# Nanobody substitutions against a DUF6894 domain-containing protein

The target is a DUF6894 domain-containing protein from Alphaproteobacteria.

Target sequence: MPKYFIDVAEGTHFIEDEVGTILPDRESGRQVALQSLSDMIKEDLPTGENQTFIATVRDEQGEESYCAKITLSARSSTPLA

Starting nanobody, numbered sequentially along the chain: QVQLQESGGGLVQPGGSLRLSCAASGSDSFILRMGWYRQAPGKQREQVATISSDGRARYADSVKGRFTISRDNAKNTVYLQMNSLKPEDTAVYYCNAYYLDPDDNVGNSWGQGTQVTVSS

Predicted complex (target, then binder):
């Protein structure tokens, strides 16, 4: 079964997957990447109004098979009357 | 887009040394990771060494102790010092870079490759 590497970034902070994970197919890699993004946001909630989180999946040849970006855009609302 | 220029390949005898260079240029992109892959004839391309923006280096088991990756942040250049070269190291060596463009999109660039030949 192929090995996939899921790298994550928050802005310019990059965490390279050094170990990789043996998964049955590209779809499994996609799902793991999305789960990694969800976990990262849950564990390290942003404090600003705009922030970008990225996950990429690459194979053993260095080819990217999937890239996902989650962007937070937030603002304070006017209080209700 | 980030463009990569490799140099330093050549022909060496077993036990010899070479130093590869890869310079990244173009646009206001931030380099997240740079590194080297290699492809021997008839084989799949494989990772050799990478270095992340925080300076952490990673090596394939087959080159640990013989190869060293380093970077010059001022020039956006990475180097691969290859010592104790073996015939099995014969391959085209490709530079690779992962980067963020000014719109926070990820880019993935490859060089055209430089030939390293270790003849017995």
């Amino acid at each position: 079964m192929p090995k996939y590497f899921i790298d994550v970034a928050e802005g310019t902070h990059f965490i390279e997957d050094e170990v990789g994970t043996i998964l049955p197919d590209r779809e499994s890699g996609r799902q793991v990447a999305l789960q990694s993004l969800s976990d990262m946001i849950k564990e390290d909630l942003p404090t600003g109004e705009n922030q970008t989180f990225i996950a990429t999946v690459r194979d053993e040849q260095g080819e990217e098979s999937y890239c996902a970006k989650i962007t937070l855009s937030a603002r304070s609302s006017t209080p209700l009357a | 887009q980030v463009q990569l220029q490799e140099s330093g390949g050549g022909l060496v005898q077993p036990g010899g040394s070479l130093r590869l260079s890869c310079a990244a240029s173009g646009s206001d992109s931030f380099i997240l990771r740079m590194g080297w892959y290699r492809q021997a004839p008839g084989k799949q391309r494989e990772q050799v060494a990478t270095i992340s923006s925080d300076g952490r280096a990673r090596y394939a088991d087959s080159v640990k102790g013989r190869f060293t990756i380093s970077r010059d942040n001022a020039k956006n250049t990475v180097y691969l010092q290859m010592n104790s070269l073996k015939p099995e190291d014969t391959a085209v060596y490709y530079c690779n870079a992962y980067y963020l463009d000014p719109d926070d999109n990820v880019g993935n660039s490859w060089g055209q490759g430089t030939q390293v030949t270790v003849s017995s």

All structures and binding effects here are computed with a model, not measured.

## The binder's CDR loops

Problem 1. What do the binder substitutions F30D in CDR1 and R58A in CDR2 do?

Solution. Computed binding is essentially unchanged, so the starting design remains the incumbent, the best so far. D30 still rests against target T12. A58 keeps contact with target E18, giving up a backbone hydrogen bond but also removing a positive charge near the target's own R58. These effects may cancel.

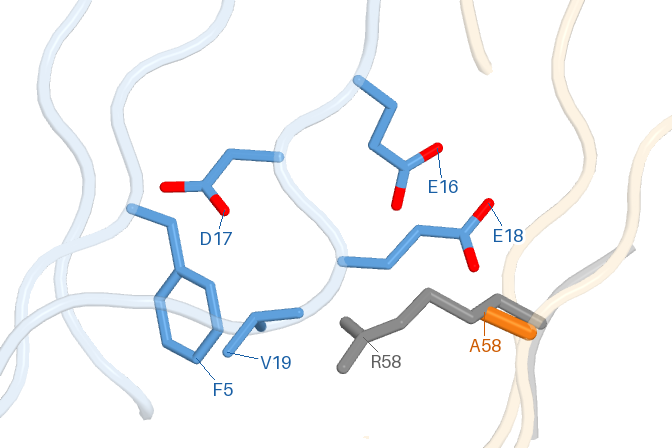
R58A near target E16, D17 and E18, with the old side chain gray, the new one orange and target residues blue. Throughout, dashed lines are the polar contacts of just the one model drawn; some don't hold up in repeat predictions, and the text doesn't count them.

Problem 2. How does L32S in CDR1 fare with R58Y?

Solution. The variant ranks lower, and its pose is uncertain. Serine is probably too small and polar to replace leucine against target T12 and F14, though tyrosine near target E18 may also cost something.

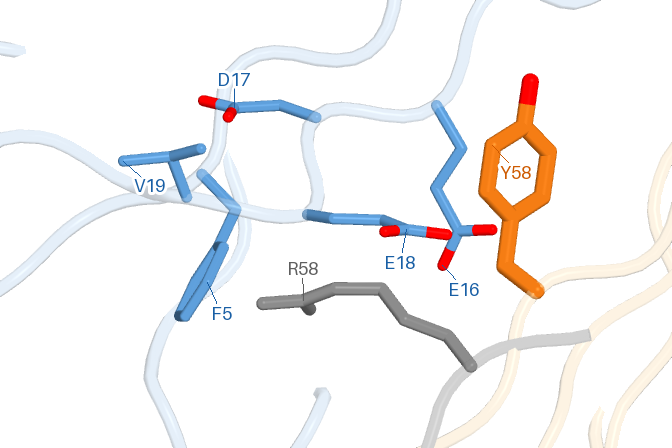
R58Y near target E16, D17 and E18.

Problem 3. What follows from D104T and N108K, both in CDR3?

Solution. Computed binding drops sharply, with no reliable placement. In the incumbent, D104's backbone hydrogen-bonds to target K69, while N108 grazes target G62 and E64. Making the loop more positive might disfavor its approach to that lysine.

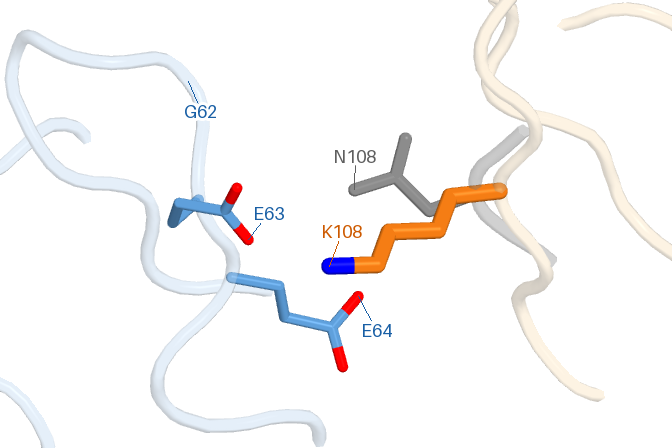
N108K near target G62, E63 and E64, with the variant laid onto the earlier design's pose.

Problem 4. What if isoleucine enters two loops, as F30I and N105I?

Solution. The pair is predicted to be damaging, and the binder's position is unclear. F30 packs on target T12, and N105 hydrogen-bonds to target K69. An isoleucine side chain cannot make that bond, a possible source of the loss.

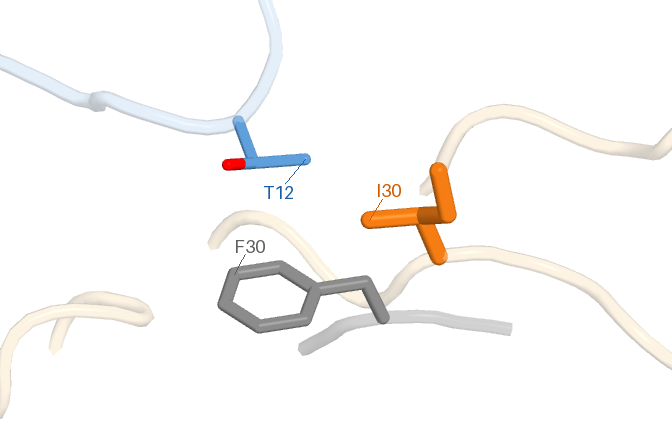
F30I beside target T12.

Problem 5. How does CDR2 respond to T50D with S52G?

Solution. This variant ranks far lower and has no dependable pose. Both original hydroxyls hydrogen-bond to target E16. Glycine removes one, and aspartate replaces the other with a negative charge, which probably repels the glutamate.

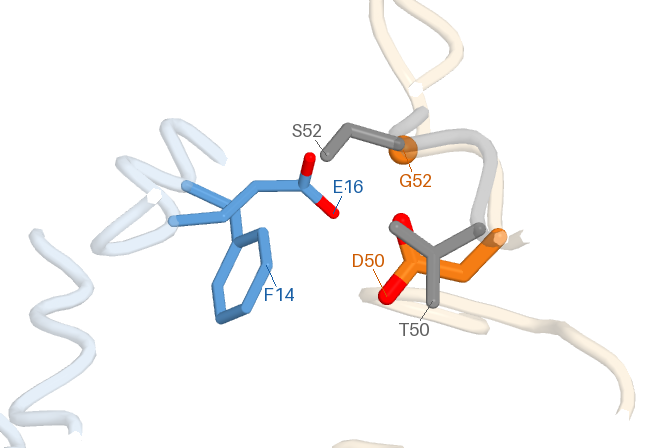
T50D and S52G near target F14 and E16.

## The target's strands and flanking loops

Problem 6. What is the effect of Y98F and N105D in CDR3?

Solution. They are predicted to be tolerated, without a gain, and are not kept. F98 still packs on target F14 and T56 but lacks tyrosine's hydrogen bond to the latter. D105 turns a hydrogen bond with target K69 into a salt bridge. Binder R33 gains a salt bridge with target D7, while some packing on target E16 and T12 disappears.

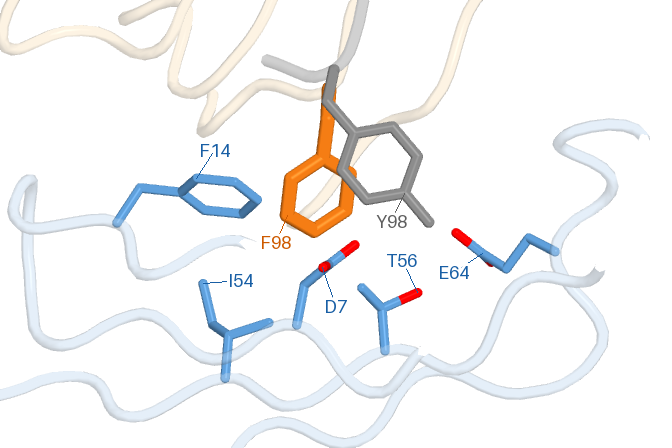
Y98F among target F14, I54 and T56.

Problem 7. How does R58K fare with L100T in CDR3?

Solution. Computed binding goes down. K58 trades arginine's backbone hydrogen bond to target E18 for a salt bridge. The smaller T100 leaves target T12 and only brushes G11, and binder T50 loses its bond to target E16. These losses seem to outweigh the ion pair and a new hydrogen bond from binder D104 to target T52.

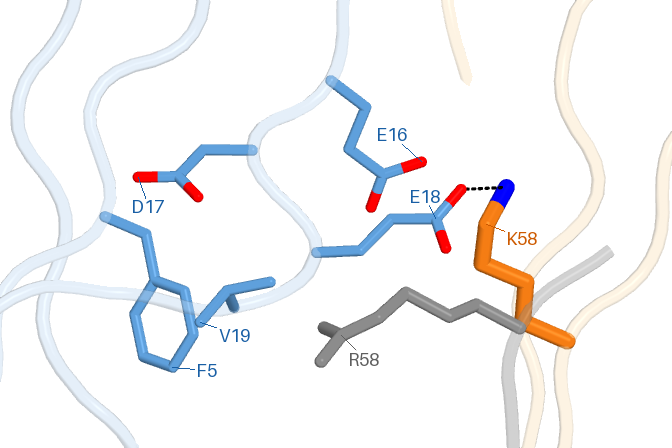
R58K near target E16, D17 and E18.

Problem 8. What happens when CDR1 takes F30L and L32R?

Solution. It ranks below the incumbent, with no trustworthy pose. Both original residues pack on target T12, and L32 also meets target F14. A charged arginine may suit that partly nonpolar patch poorly.

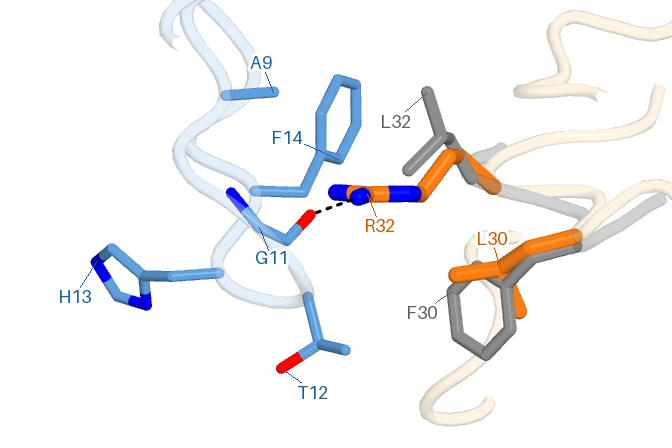
F30L and L32R near target A9, T12 and F14.

Problem 9. What does F30I do alongside D104L?

Solution. The combination is predicted to be damaging. I30 only skims target T12, and L104 packs on target T52 but loses the backbone bond to K69. Binder L32 also lets go of target T12, and binder T50 of target E16. The new nonpolar contact apparently cannot compensate.

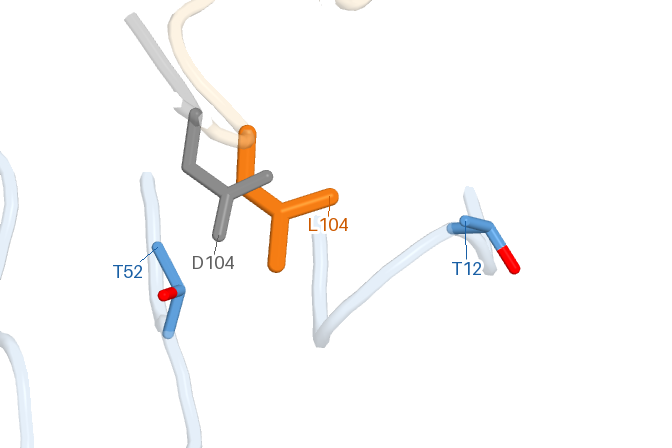
D104L with target T12 and T52.

Problem 10. Where does R58Q with Y98D rank?

Solution. It falls far below the incumbent, and no convincing complex emerges. Aspartate puts a charge where a ring lies against target F14 and T56. That seems likelier to hurt than glutamine near target E18, although neither is tested alone.

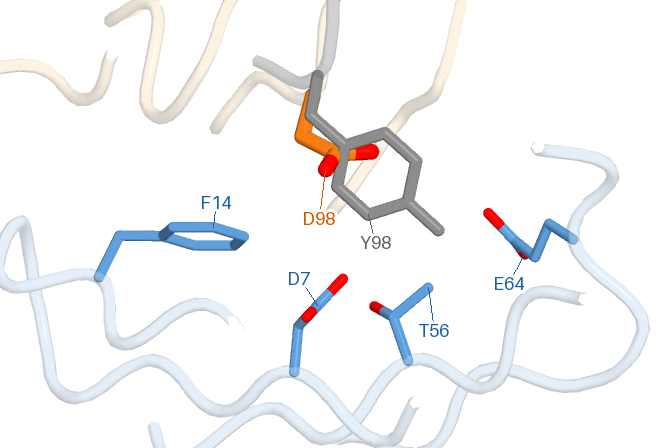
Y98D near target D7, F14 and T56.

Problem 11. What comes of S52T in CDR2 with N105D?

Solution. Computed binding holds level, and the incumbent stays. Binder T52 exchanges serine's hydrogen bond to target E16 for packing on target F14. D105 again forms a salt bridge with target K69, while binder L100 loses target T12.

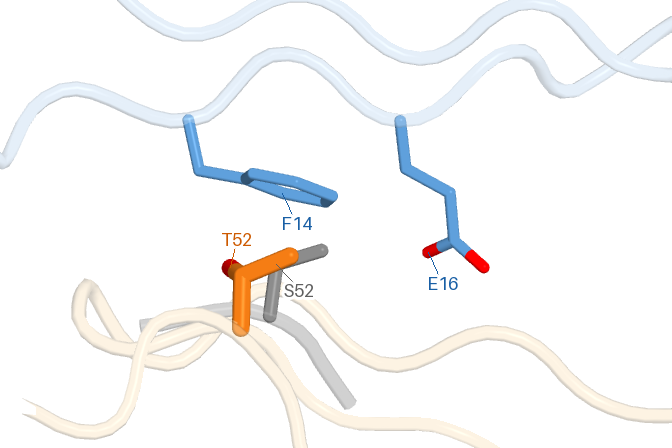
S52T beside target F14 and E16.

Problem 12. What about the neighboring pair D104Y and N105T?

Solution. The predicted damage is severe, and the pose is unresolved. Both original residues hydrogen-bond to target K69, D104 through its backbone. As with D104T and D104L, the loop loses an acid near that lysine, which may matter.

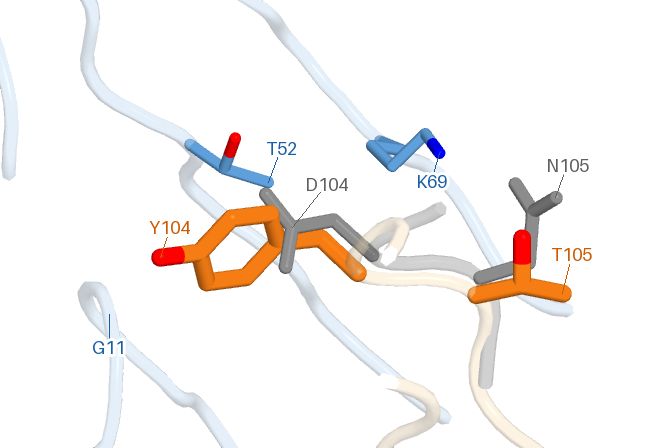
D104Y and N105T near target G11, T52 and K69.

Problem 13. How do S52T and Y98F behave together?

Solution. The variant ranks higher and becomes the incumbent. Binder T52 gives up the bond to target E16 and only grazes target F14. F98 loses its hydrogen bond but extends its packing from target F14 and T56 to I54 and C67. Binder D104 gains a salt bridge with target K69 as N105 loses its bond there. Broader nonpolar packing may help, but each substitution was neutral when paired with N105D, so context seems to matter.

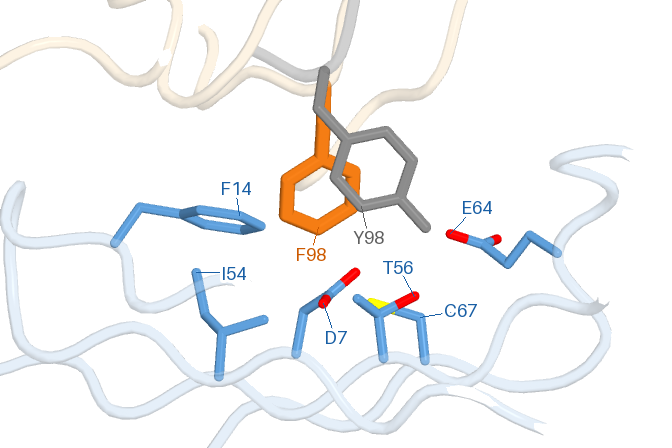
Y98F among target F14, I54, T56 and C67.

Problem 14. On this incumbent, what do T52N and L100T do?

Solution. They send computed binding down. N52 packs on target F14, but binder L100, which now lies against target I54, becomes a threonine that scarcely reaches target G11. Binder F98 also loses target I54, and binder T50 its bond to target E16. New salt bridges to target D7 and E18 apparently fail to make up for this.

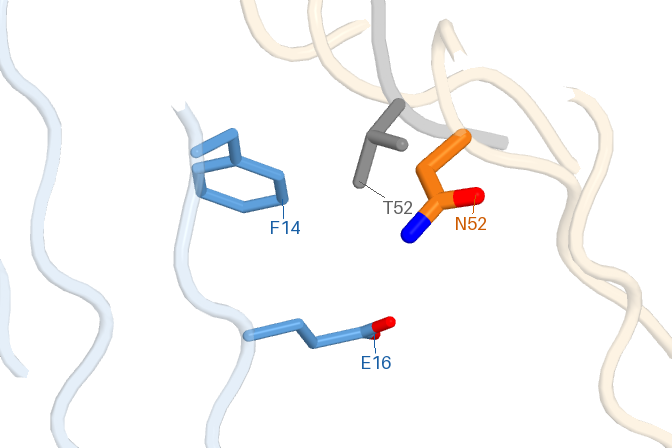
T52N beside target F14 and E16.

## CDR1, CDR3 and their surroundings

Problem 15. What is the result of L32Y with N105D?

Solution. The pair is predicted to be advantageous, and both are carried forward. Y32 keeps leucine's contacts with target T12 and F14, adds A9 and I54, and hydrogen-bonds to the backbone of target G11. Binder T52 settles against target F14. Position 105 makes only faint contact with target K69 before and after, so the larger ring is the likelier contributor, though it is not isolated.

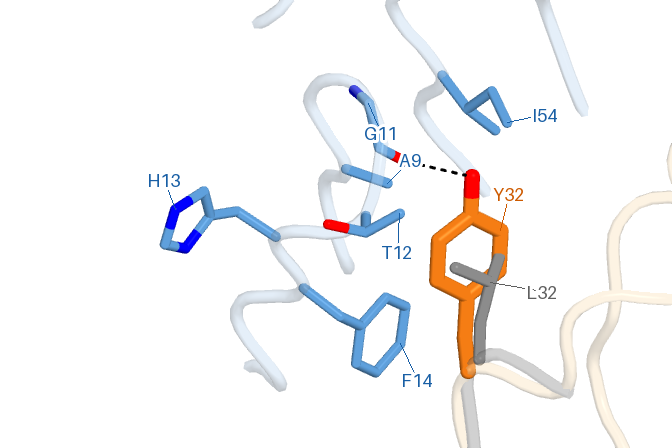
L32Y among target A9, G11, T12, F14 and I54.

Problem 16. How does CDR3 take D104E with V106P?

Solution. Computed binding goes up, making this the incumbent. The longer E104 packs on and hydrogen-bonds to target T52. It keeps the backbone bond to target K69 but gives up a bond to target T71 and the K69 salt bridge, which passes to binder D105. P106 preserves valine's packing on target I54 and C67, and may stiffen the loop.

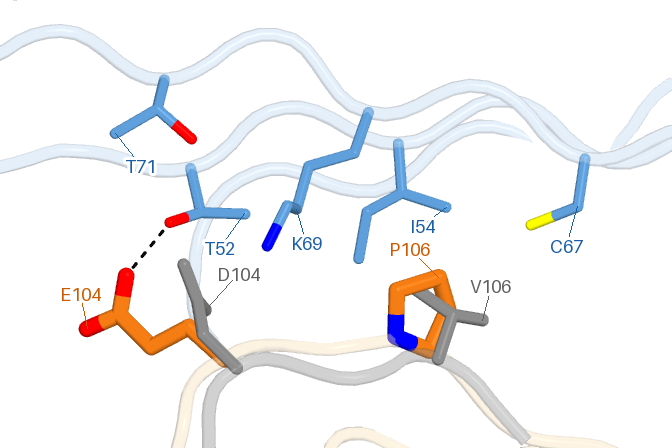
D104E and V106P near target T52, I54, C67, K69 and T71.

Problem 17. What happens with Y32W and R58N?

Solution. This variant ranks lower. W32 reproduces tyrosine's contacts, including the bond to target G11. N58 still touches target E18 but loses the backbone hydrogen bond and the salt bridge that arginine now makes there. That could explain the decline, but R58A was tolerated in an earlier pair, so tryptophan may share responsibility.

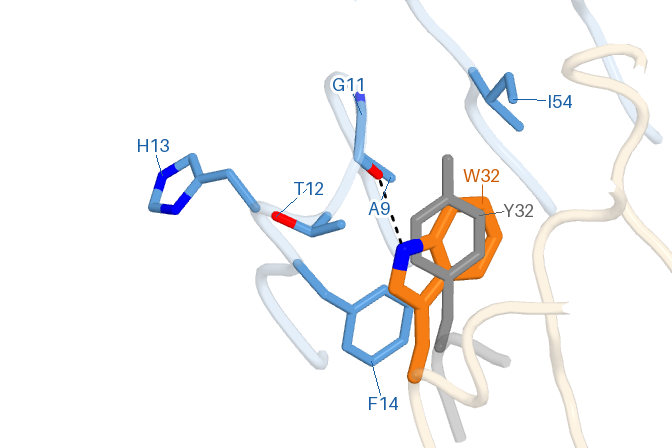
Y32W among target A9, G11, T12, F14 and I54.

Problem 18. What do D28I and M34A in CDR1 do?

Solution. The variant ranks higher, and both substitutions are kept. Neither position steadily touches the target before or after, so direct contacts do not explain the gain. Elsewhere, binder F98 packs on target C67 and binder N108 on target E64, while binder Q44 leaves target Q61. A shift in loop shape is one possibility.

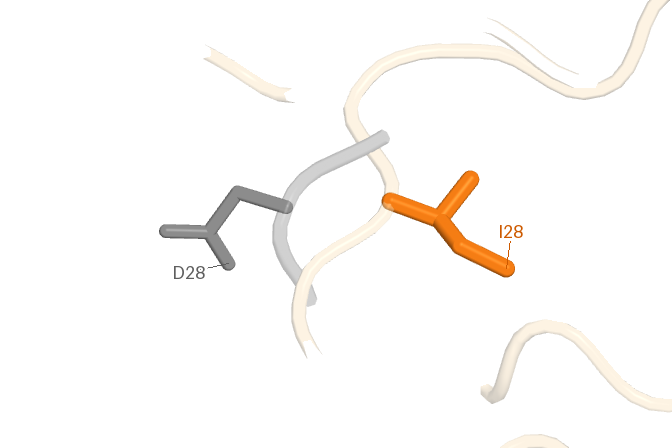
D28I, with no target residue close enough to be drawn.

## The whole interface

The best design overall carries D28I, L32Y, M34A, S52T, Y98F, D104E, N105D and V106P. It ranks far above the start, and its predicted interface is confident.

Final sequence: QVQLQESGGGLVQPGGSLRLSCAASGSISFIYRAGWYRQAPGKQREQVATITSDGRARYADSVKGRFTISRDNAKNTVYLQMNSLKPEDTAVYYCNAFYLDPDEDPGNSWGQGTQVTVSS

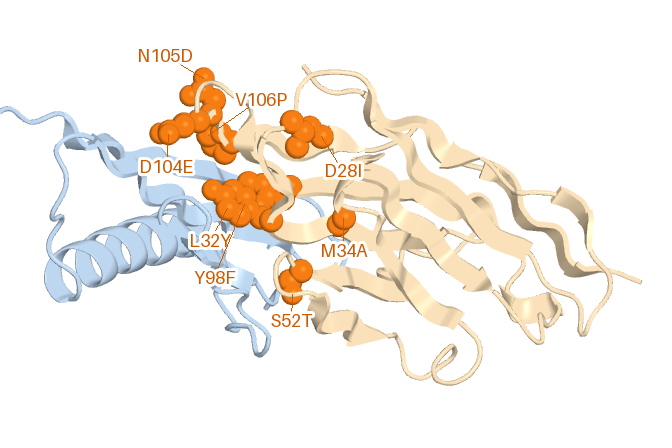
The final complex, with the target pale blue, the binder pale orange and side chains that differ from the start as orange spheres.

Because substitutions come in pairs, individual preferences are inferences. The predictions favor nonpolar cover for target F14, I54, T56 and C67, supplied by binder F98, P106 and Y32, with Y32 also bonding to the backbone of target G11. They favor acids at binder 104 and 105, beside target T52 and K69, and a small threonine at binder 52 against target F14 and E16.

The target's glutamates pair with binder arginines: E16 with R33, E18 with R56 and E63 with R45. These arginines are never varied, nor are framework Y37 and W110, which pack on the target loop around G62.

The predictions argue against serine or arginine at binder 32, aspartate at 50 or 98, threonine at 100, and removing the acid at 104. A new salt bridge is no guarantee of better computed binding, especially when packing is lost with it.